A binder for this site had to cover a hydrophobic patch while accommodating the charges along its edge. The target was a hydrophobic surface binding protein A-domain-containing protein from Lichtheimia, possibly just one domain of it, and its largely helical site presented leucines and a tyrosine bordered by lysines. All structures and binding effects described here were computed, not measured.

Target sequence: MKFTAIFALAALTAVNALALDRRGVPECAAGLTQVQSQLDVVTTGVNNWKVSDGYAGALKVQTEETKLEKNLDSAKSACTISGTVSEADADTILAQVDTLVPKVETALDSLVQKKSDFDQVLLVTALVTKDIKNLKTKTDALDNALLSATPASYKDRANAYVKRINDAFAAAYTAYGI

Starting binder, 72 residues: EDIEELIREAEKFVIALAEMGFSGEDMARLVREAFAGIDDPSLVREIIEFLREKFKGDDDYEEFLELLEEDQ

Structure prediction before any mutation:
Amino acid sequence: MKFTAIFALAALTAVNALALDRRGVPECAAGLTQVQSQLDVVTTGVNNWKVSDGYAGALKVQTEETKLEKNLDSAKSACTISGTVSEADADTILAQVDTLVPKVETALDSLVQKKSDFDQVLLVTALVTKDIKNLKTKTDALDNALLSATPASYKDRANAYVKRINDAFAAAYTAYGI
Amino acid sequence: EDIEELIREAEKFVIALAEMGFSGEDMARLVREAFAGIDDPSLVREIIEFLREKFKGDDDYEEFLELLEEDQ
């Protein structure tokens, strides 16, 4: 009886540790790839939208933005790794982040450049404003997961990418009066 | 900030959602997101009451209206 209780506690601890270790670098990398791909889809949709496309055109873009939000949630989950990754894995992930960050900057710049057009369709700018806030929240959650997994020798590189992302969001926040 | 213009635009937005086949859950979420930029809660309530009256009894909007009412 007492031995069985001790094993049950040890088993629960081991299962929790194994569950935390099951989300690995390949799953994180796949999540980041999906975010990168969906960023391109959203950027294209934003750039192609015209005032004459109205609410229906805006809602087509909104559908893709909603998928991007889900991709960010999935990537955050996949990149929530117990401890820090190896230096080799950090190199792999940060090479992906190096490709991803310009796409974040481009997407947010497209939203800034398109604002005057969005303003011409009364509710569209309000919808985009909420989207920018949601994207910021979910991107921060992903950034924090990536930073937590980043080994100490790579923290300066990771923080430089996070700063670029934060600066891009700050510019969008300024443009949208957030 | 013409209340009547905002109501007309809200009606157009809701119609576009329904015509594009959004679920009532997605319609309610997107309407709340679009209205979150409006800093006047009493204005939001007026728009929601208009939408309720405009679309009551229409099957295409039934779930959407039920979900809007749950937030009141």
């Amino acid at each position: 009886m007492k031995f069985t209780a001790i094993f049950a506690l040890a088993a629960l601890t081991a299962v929790n540790a194994l569950a935390l270790d099951r989300r690995g670098v390949p799953e994180c990398a796949a999540g980041l790839t999906q975010v990168q791909s969906q960023l391109d889809v959203v950027t294209t949709g934003v750039n192609n939208w015209k005032v004459s496309d109205g609410y229906a055109g805006a809602l087509k873009v909104q559908t893709e933005e909603t998928k991007l939000e889900k991709n960010l949630d999935s990537a955050k989950s996949a990149c929530t790794i117990s401890g820090t990754v190896s230096e080799a894995d950090a190199d792999t992930i940060l090479a992906q982040v190096d490709t991803l960050v310009p796409k974040v900057e481009t997407a947010l710049d497209s939203l800034v450049q398109k604002k005057s057009d969005f303003d011409q369709v009364l509710l569209v700018t309000a919808l985009v404003t909420k989207d920018i806030k949601n994207l910021k929240t979910k991107t921060d959650a992903l950034d924090n997961a990536l930073l937590s997994a980043t080994p100490a020798s790579y923290k300066d590189r990771a923080n430089a990418y996070v700063k670029r992302i934060n600066d891009a969001f700050a510019a969008a926040y300024t443009a949208y009066g957030i | 900030e013409d209340i009547e213009e905002l109501i007309r635009e809200a009606e157009k937005f809701v119609i576009a959602l329904a015509e594009m086949g959004f679920s009532g859950e997605d319609m309610a979420r997107l309407v709340r997101e679009a209205f979150a930029g409006i800093d006047d809660p009493s204005l939001v309530r007026e728009i929601i009451e208009f939408l309720r009256e405009k679309f009551k009894g229409d099957d295409d909007y039934e779930e959407f209206l039920e979900l809007l009412e749950e937030d009141q």

The binder's first helix lay against the target's Y55, L59, L122 and L123, while its second reached the target's Q62 and K130. Each variant was made from the best design so far, called the reference, and compared with it. Edited positions always belong to the binder.

The first variant combined R52I and K54R in the third helix, where neither original residue had a lasting contact with the target. It scored far below the reference. The new side chains also stayed clear, and binder F13 lost touch with target L127. The contacts offered little explanation for so large a drop.

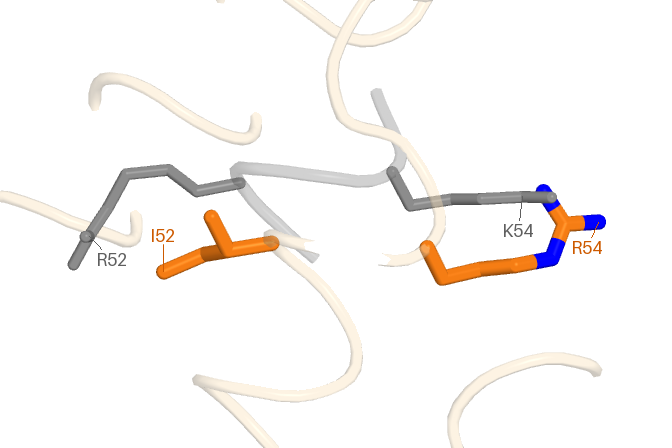
R52I and K54R, with no target residue near enough to draw; close-ups show old side chains in gray, new ones in orange and target residues in blue. Here and below, any dashes link polar atoms that lie close in one sampled model; the text follows the consensus of the predictions, so the two can differ.

A34V enlarged a second-helix alanine that only grazed target L123, A126 and L127. The score was essentially unchanged, and the edit was not kept. Valine rested against both leucines, and binder E33 formed a salt bridge with target K130, but binder E5 and F13 let go of target L122 and L127, respectively. Gains and losses may have cancelled.

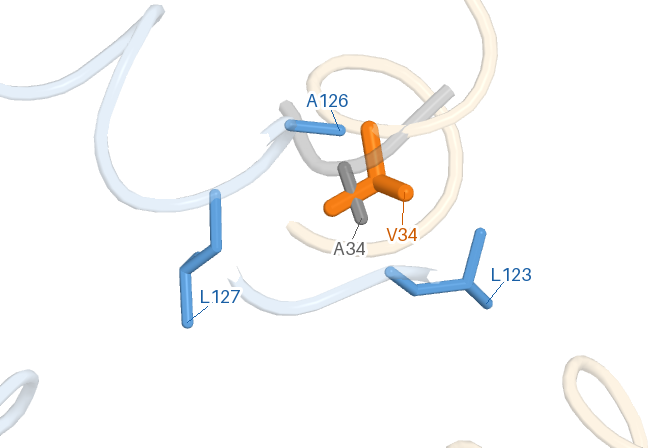
A34V beside target L123, A126 and L127.

E9Y and E33K came together. Binder E9 had hydrogen-bonded to target Y55 and leaned on L122 and L123, while binder E33 lay against target K130, near the like-charged D131. The variant underperformed badly in silico. No reliable binding arrangement emerged; losing the hydrogen bond or placing lysine beside lysine could each have contributed.

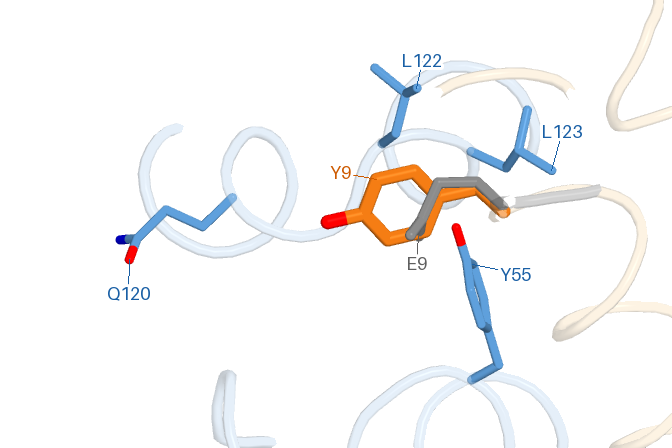
E9Y overlaid on the earlier design's pose, with target Y55, Q120, L122 and L123.

E5L replaced a first-helix glutamate that touched target L122. This variant scored far below the reference and could not be placed with confidence. Leucine beside leucine would seem a natural match, and the contacts did not explain the result.

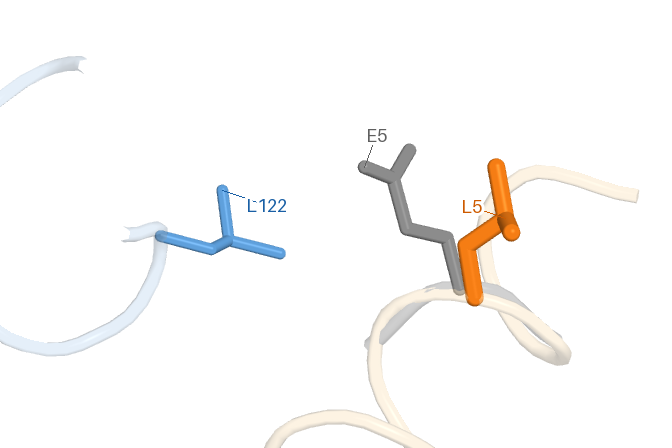
E5L superimposed on the earlier design's pose, near target L122.

E9I removed the hydrogen-bond partner of target Y55, while L30F enlarged a second-helix leucine that met target Q62. Together they scored far below the reference, leaving the binder's position uncertain. Isoleucine's side chain cannot accept a hydrogen bond, but the pairing prevented assigning the loss to it.

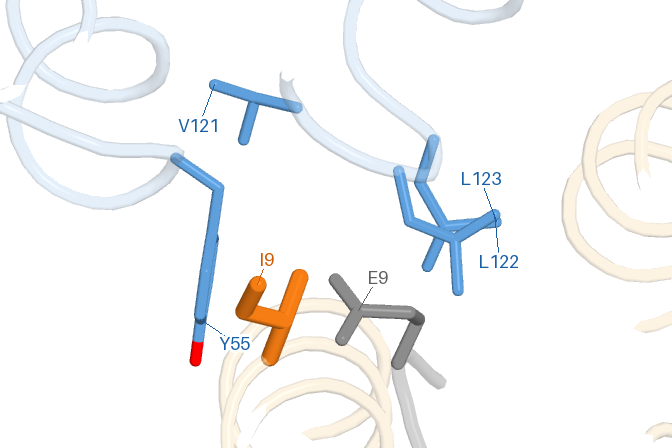
E9I among target Y55, V121, L122 and L123.

The next variant paired E1P, at a terminus with no persistent target contact, with G37E, at a second-helix glycine that brushed target A126. It outperformed the reference in silico, and both edits were carried forward. P1 settled against target L122, and E37 lay along target A126 and T129 to form a salt bridge with K133, although binder F35 loosened from target L123. Either new hydrophobic contact or charge pairing could have supplied the gain.

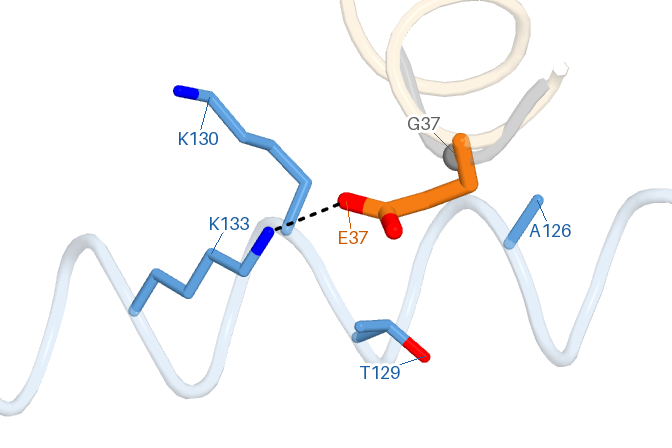
G37E with target A126, T129, K130 and K133.

E9F and A10L put larger hydrophobic groups in the first helix, where E9 had engaged target Y55 and L123, and A10 had just reached L123. The score fell far below that of the new reference. No dependable complex was predicted, perhaps because of crowding, the missing hydrogen bond, or both.

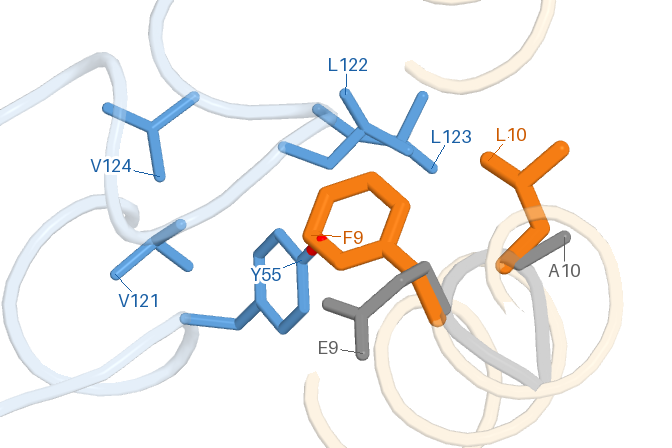
E9F and A10L overlaid on the earlier design's pose, with target Y55, V121, L122, L123 and V124.

E9S and K12F changed two residues that both touched target Y55. This pair also underperformed by a wide margin in silico, with no trustworthy placement. Serine is polar but may be too short to replace glutamate's hydrogen bond, and the phenylalanine's share of the loss remained unknown.

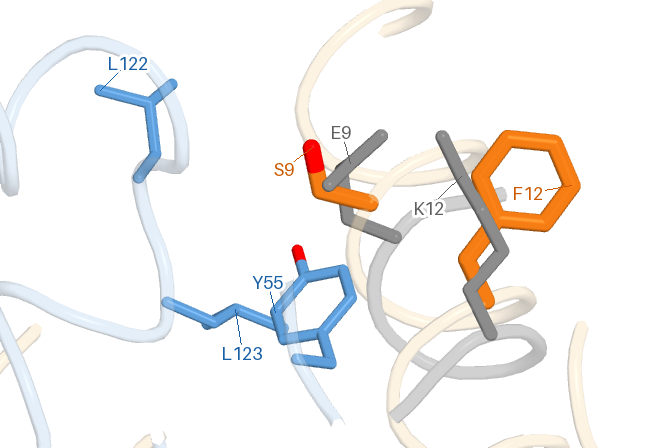
E9S and K12F near target Y55, L122 and L123.

E37V replaced the glutamate that spanned target A126 and T129 and paired with K133. It scored far below the reference. Valine retained only the A126 contact, suggesting that glutamate's reach and charge both suited this lysine-rich edge. Valine's poor fit to helices may have added to the cost.

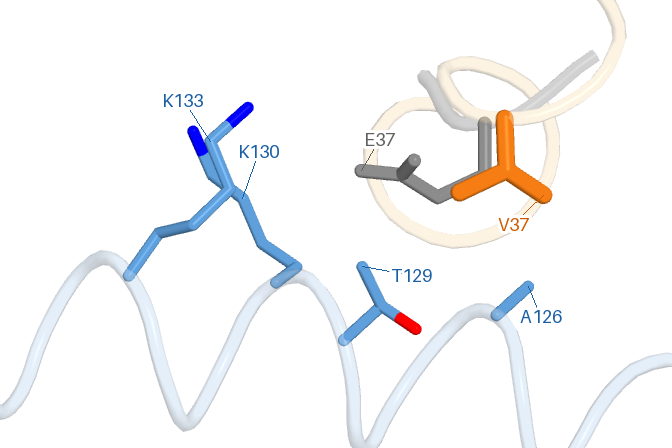
E37V facing target A126, T129, K130 and K133.

K12D and E33D put aspartates where the binder touched target Y55 and K130, respectively. The variant scored level with the reference and was not adopted. Both contacts survived, and position 33 no longer sat close to the like-charged target D131. Position 12 apparently did not require a positive charge, at least in this combination.

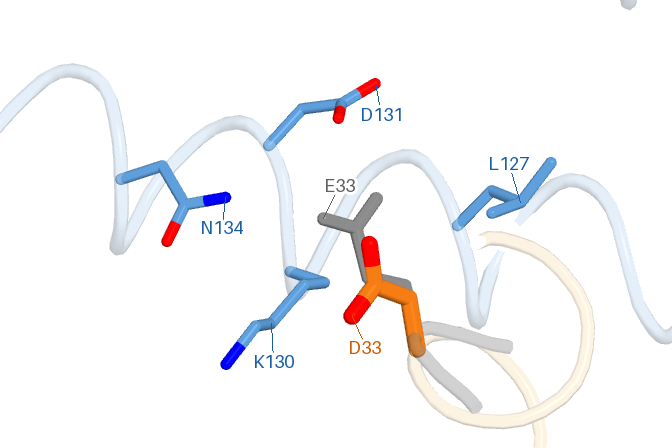
E33D with target L127, K130, D131 and N134.

F13G removed a first-helix ring nestled among target Y55, L59, L123 and L127. In silico, the variant underperformed severely. It had no convincing bound position, probably because glycine emptied the middle of the hydrophobic interface and made the helix more flexible.

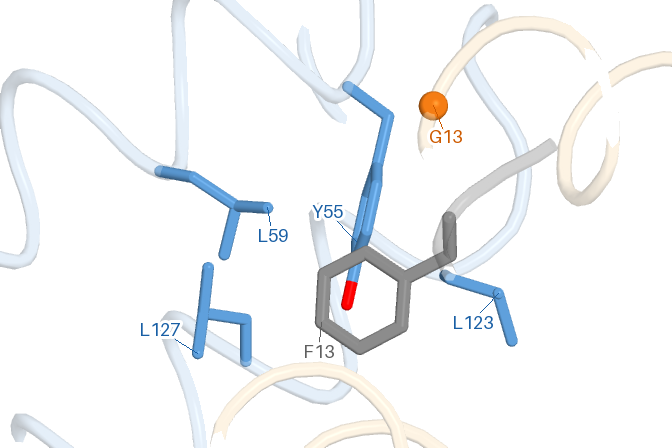
F13G amid target Y55, L59, L123 and L127.

F22Y added a hydroxyl to a loop residue lying against target L59, and L30A shortened the side chain touching target Q62. The combination scored far below the reference and yielded no reliable docking. A polar group near leucine and a gap left by alanine were both plausible costs.

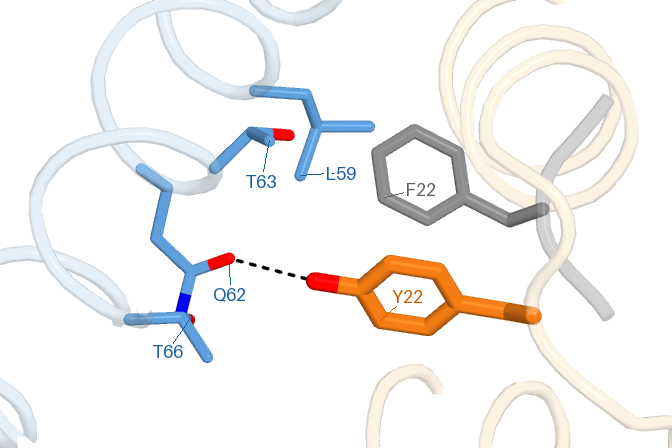
F22Y beside target L59, Q62, T63 and T66.

L17V shortened a first-helix contact with target L59, while E37I replaced the partner of target K133. A large drop put this variant below the reference. Its placement was unresolved. Isoleucine, like valine at 37, could not form the salt bridge, although the effect of L17V could not be separated out.

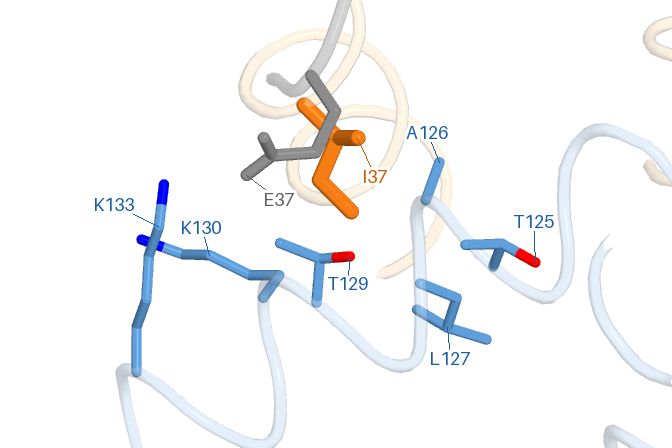
E37I laid over the earlier design's pose, with target T125, A126, L127, T129, K130 and K133.

L30F was then tried alone, replacing the leucine against target Q62. It plainly underperformed the reference in silico. The ring kept that contact and reached target L59, but binder F22 lost its own hold on L59. The extra bulk seemed to displace a neighbour, so a new contact brought no net benefit.

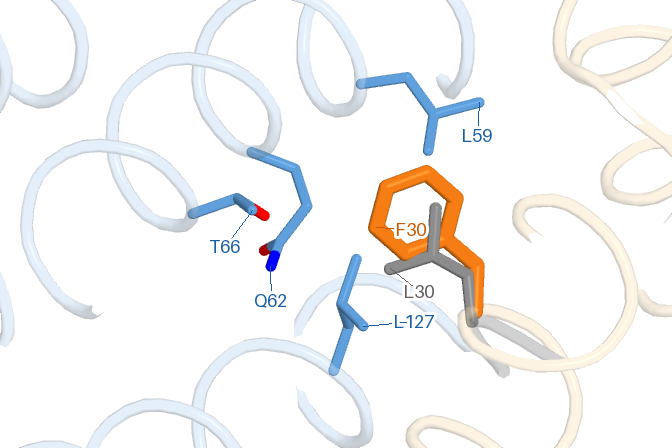
L30F near target L59, Q62, T66 and L127.

A34V returned, now alongside P1 and E37, again replacing the alanine that skimmed target L123, A126 and L127. It scored above the reference and was carried forward. Valine engaged both leucines, and binder E33 bridged to target K130 while moving clear of D131. These gains apparently outweighed binder F13 losing target L127 and binder R29 approaching the like-charged target K130. Similar gains had left the score flat earlier, so the edit's value seemed to depend on the surrounding design.

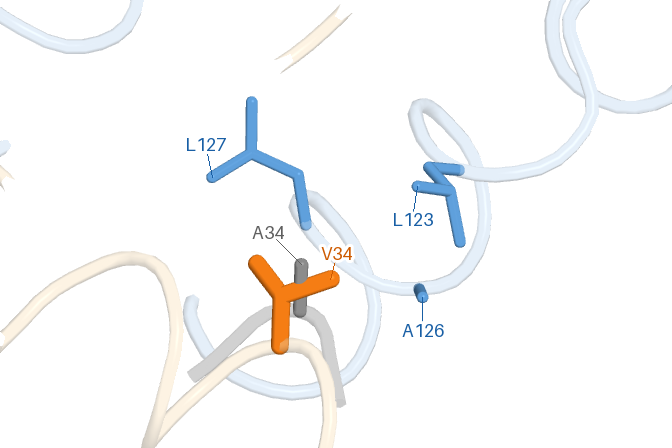
A34V next to target L123, A126 and L127.

D2T and D59P altered two binder loop residues without sustained target contacts. The score stayed about the same, and neither edit was retained. Both replacements remained off the interface, and binder R29 moved away from target K130 with no evident benefit.

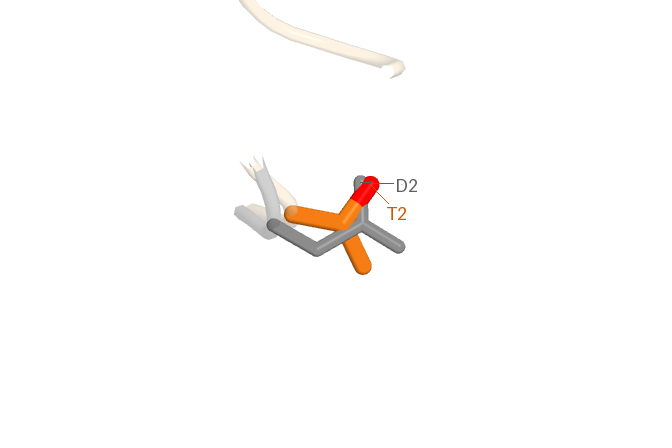
D2T, with no target residue close enough to be drawn.

F13W enlarged the ring among target Y55, L59 and L123, while F35R put a charge at a position that lightly touched L123. The variant scored far below the reference, with no credible bound arrangement. Tryptophan may have been too large, or arginine unwelcome near hydrophobic surface.

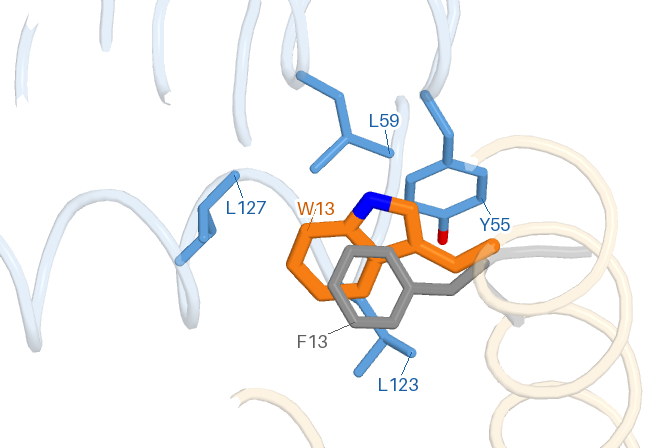
F13W superimposed on the earlier design's pose, with target Y55, L59, L123 and L127.

L6F enlarged a first-helix contact with target L122, and F35S removed the ring that skirted target L123. This variant matched the reference in silico and was not kept. F6 reached both leucines, while S35 had no lasting target contact, so one ring may have compensated for the other.

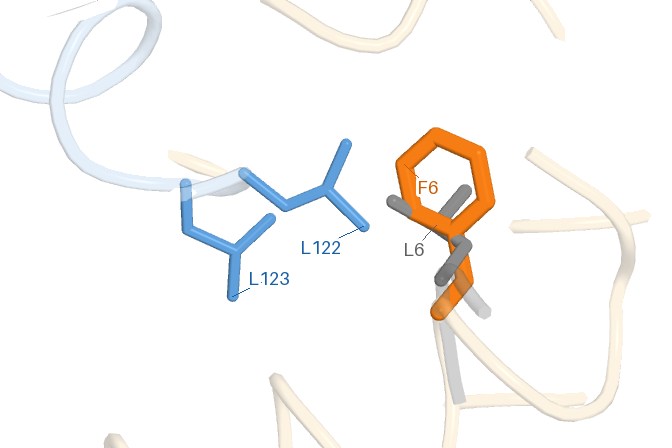
L6F against target L122 and L123.

The best design overall carried E1P, A34V and G37E. It scored above the starting binder, and its interface was predicted with confidence.

Final binder: PDIEELIREAEKFVIALAEMGFSGEDMARLVREVFAEIDDPSLVREIIEFLREKFKGDDDYEEFLELLEEDQ

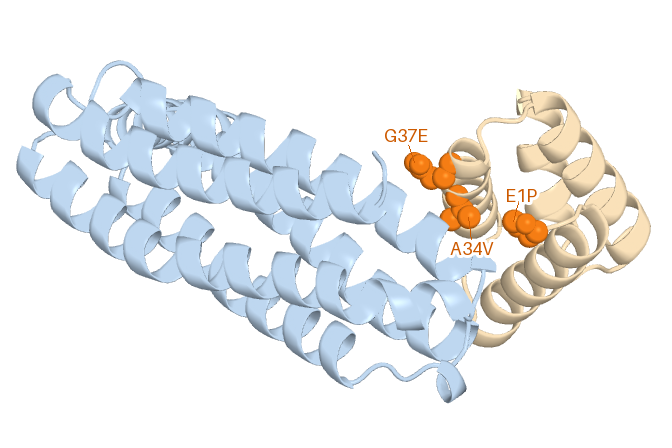
The final complex, with the target in pale blue, the binder in pale orange and side chains that differ from the start as orange spheres.

For this target, the predictions favored a closely fitted hydrophobic centre. Binder F13 sat among target Y55, L59 and L123, and binder L17, M20 and F22 surrounded target L59. Position 30 preferred leucine to phenylalanine beside target Q62, and valine at 34 suited target L123 and L127 once P1 and E37 were present. Binder P1 and L6 covered target L122.

Around that centre, the predictions favored acidic side chains: binder E37 for target K133, E33 for target K130, and E9 for the hydrogen bond to target Y55. Every variant replacing E9 scored far lower, though each carried a second edit. The predictions argued against removing the ring at 13, adding bulk at 30, or putting short or branched hydrophobic residues in place of E37. They also disfavored leucine at 5 and the paired edits at 52 and 54, a reminder that the visible contacts did not account for everything.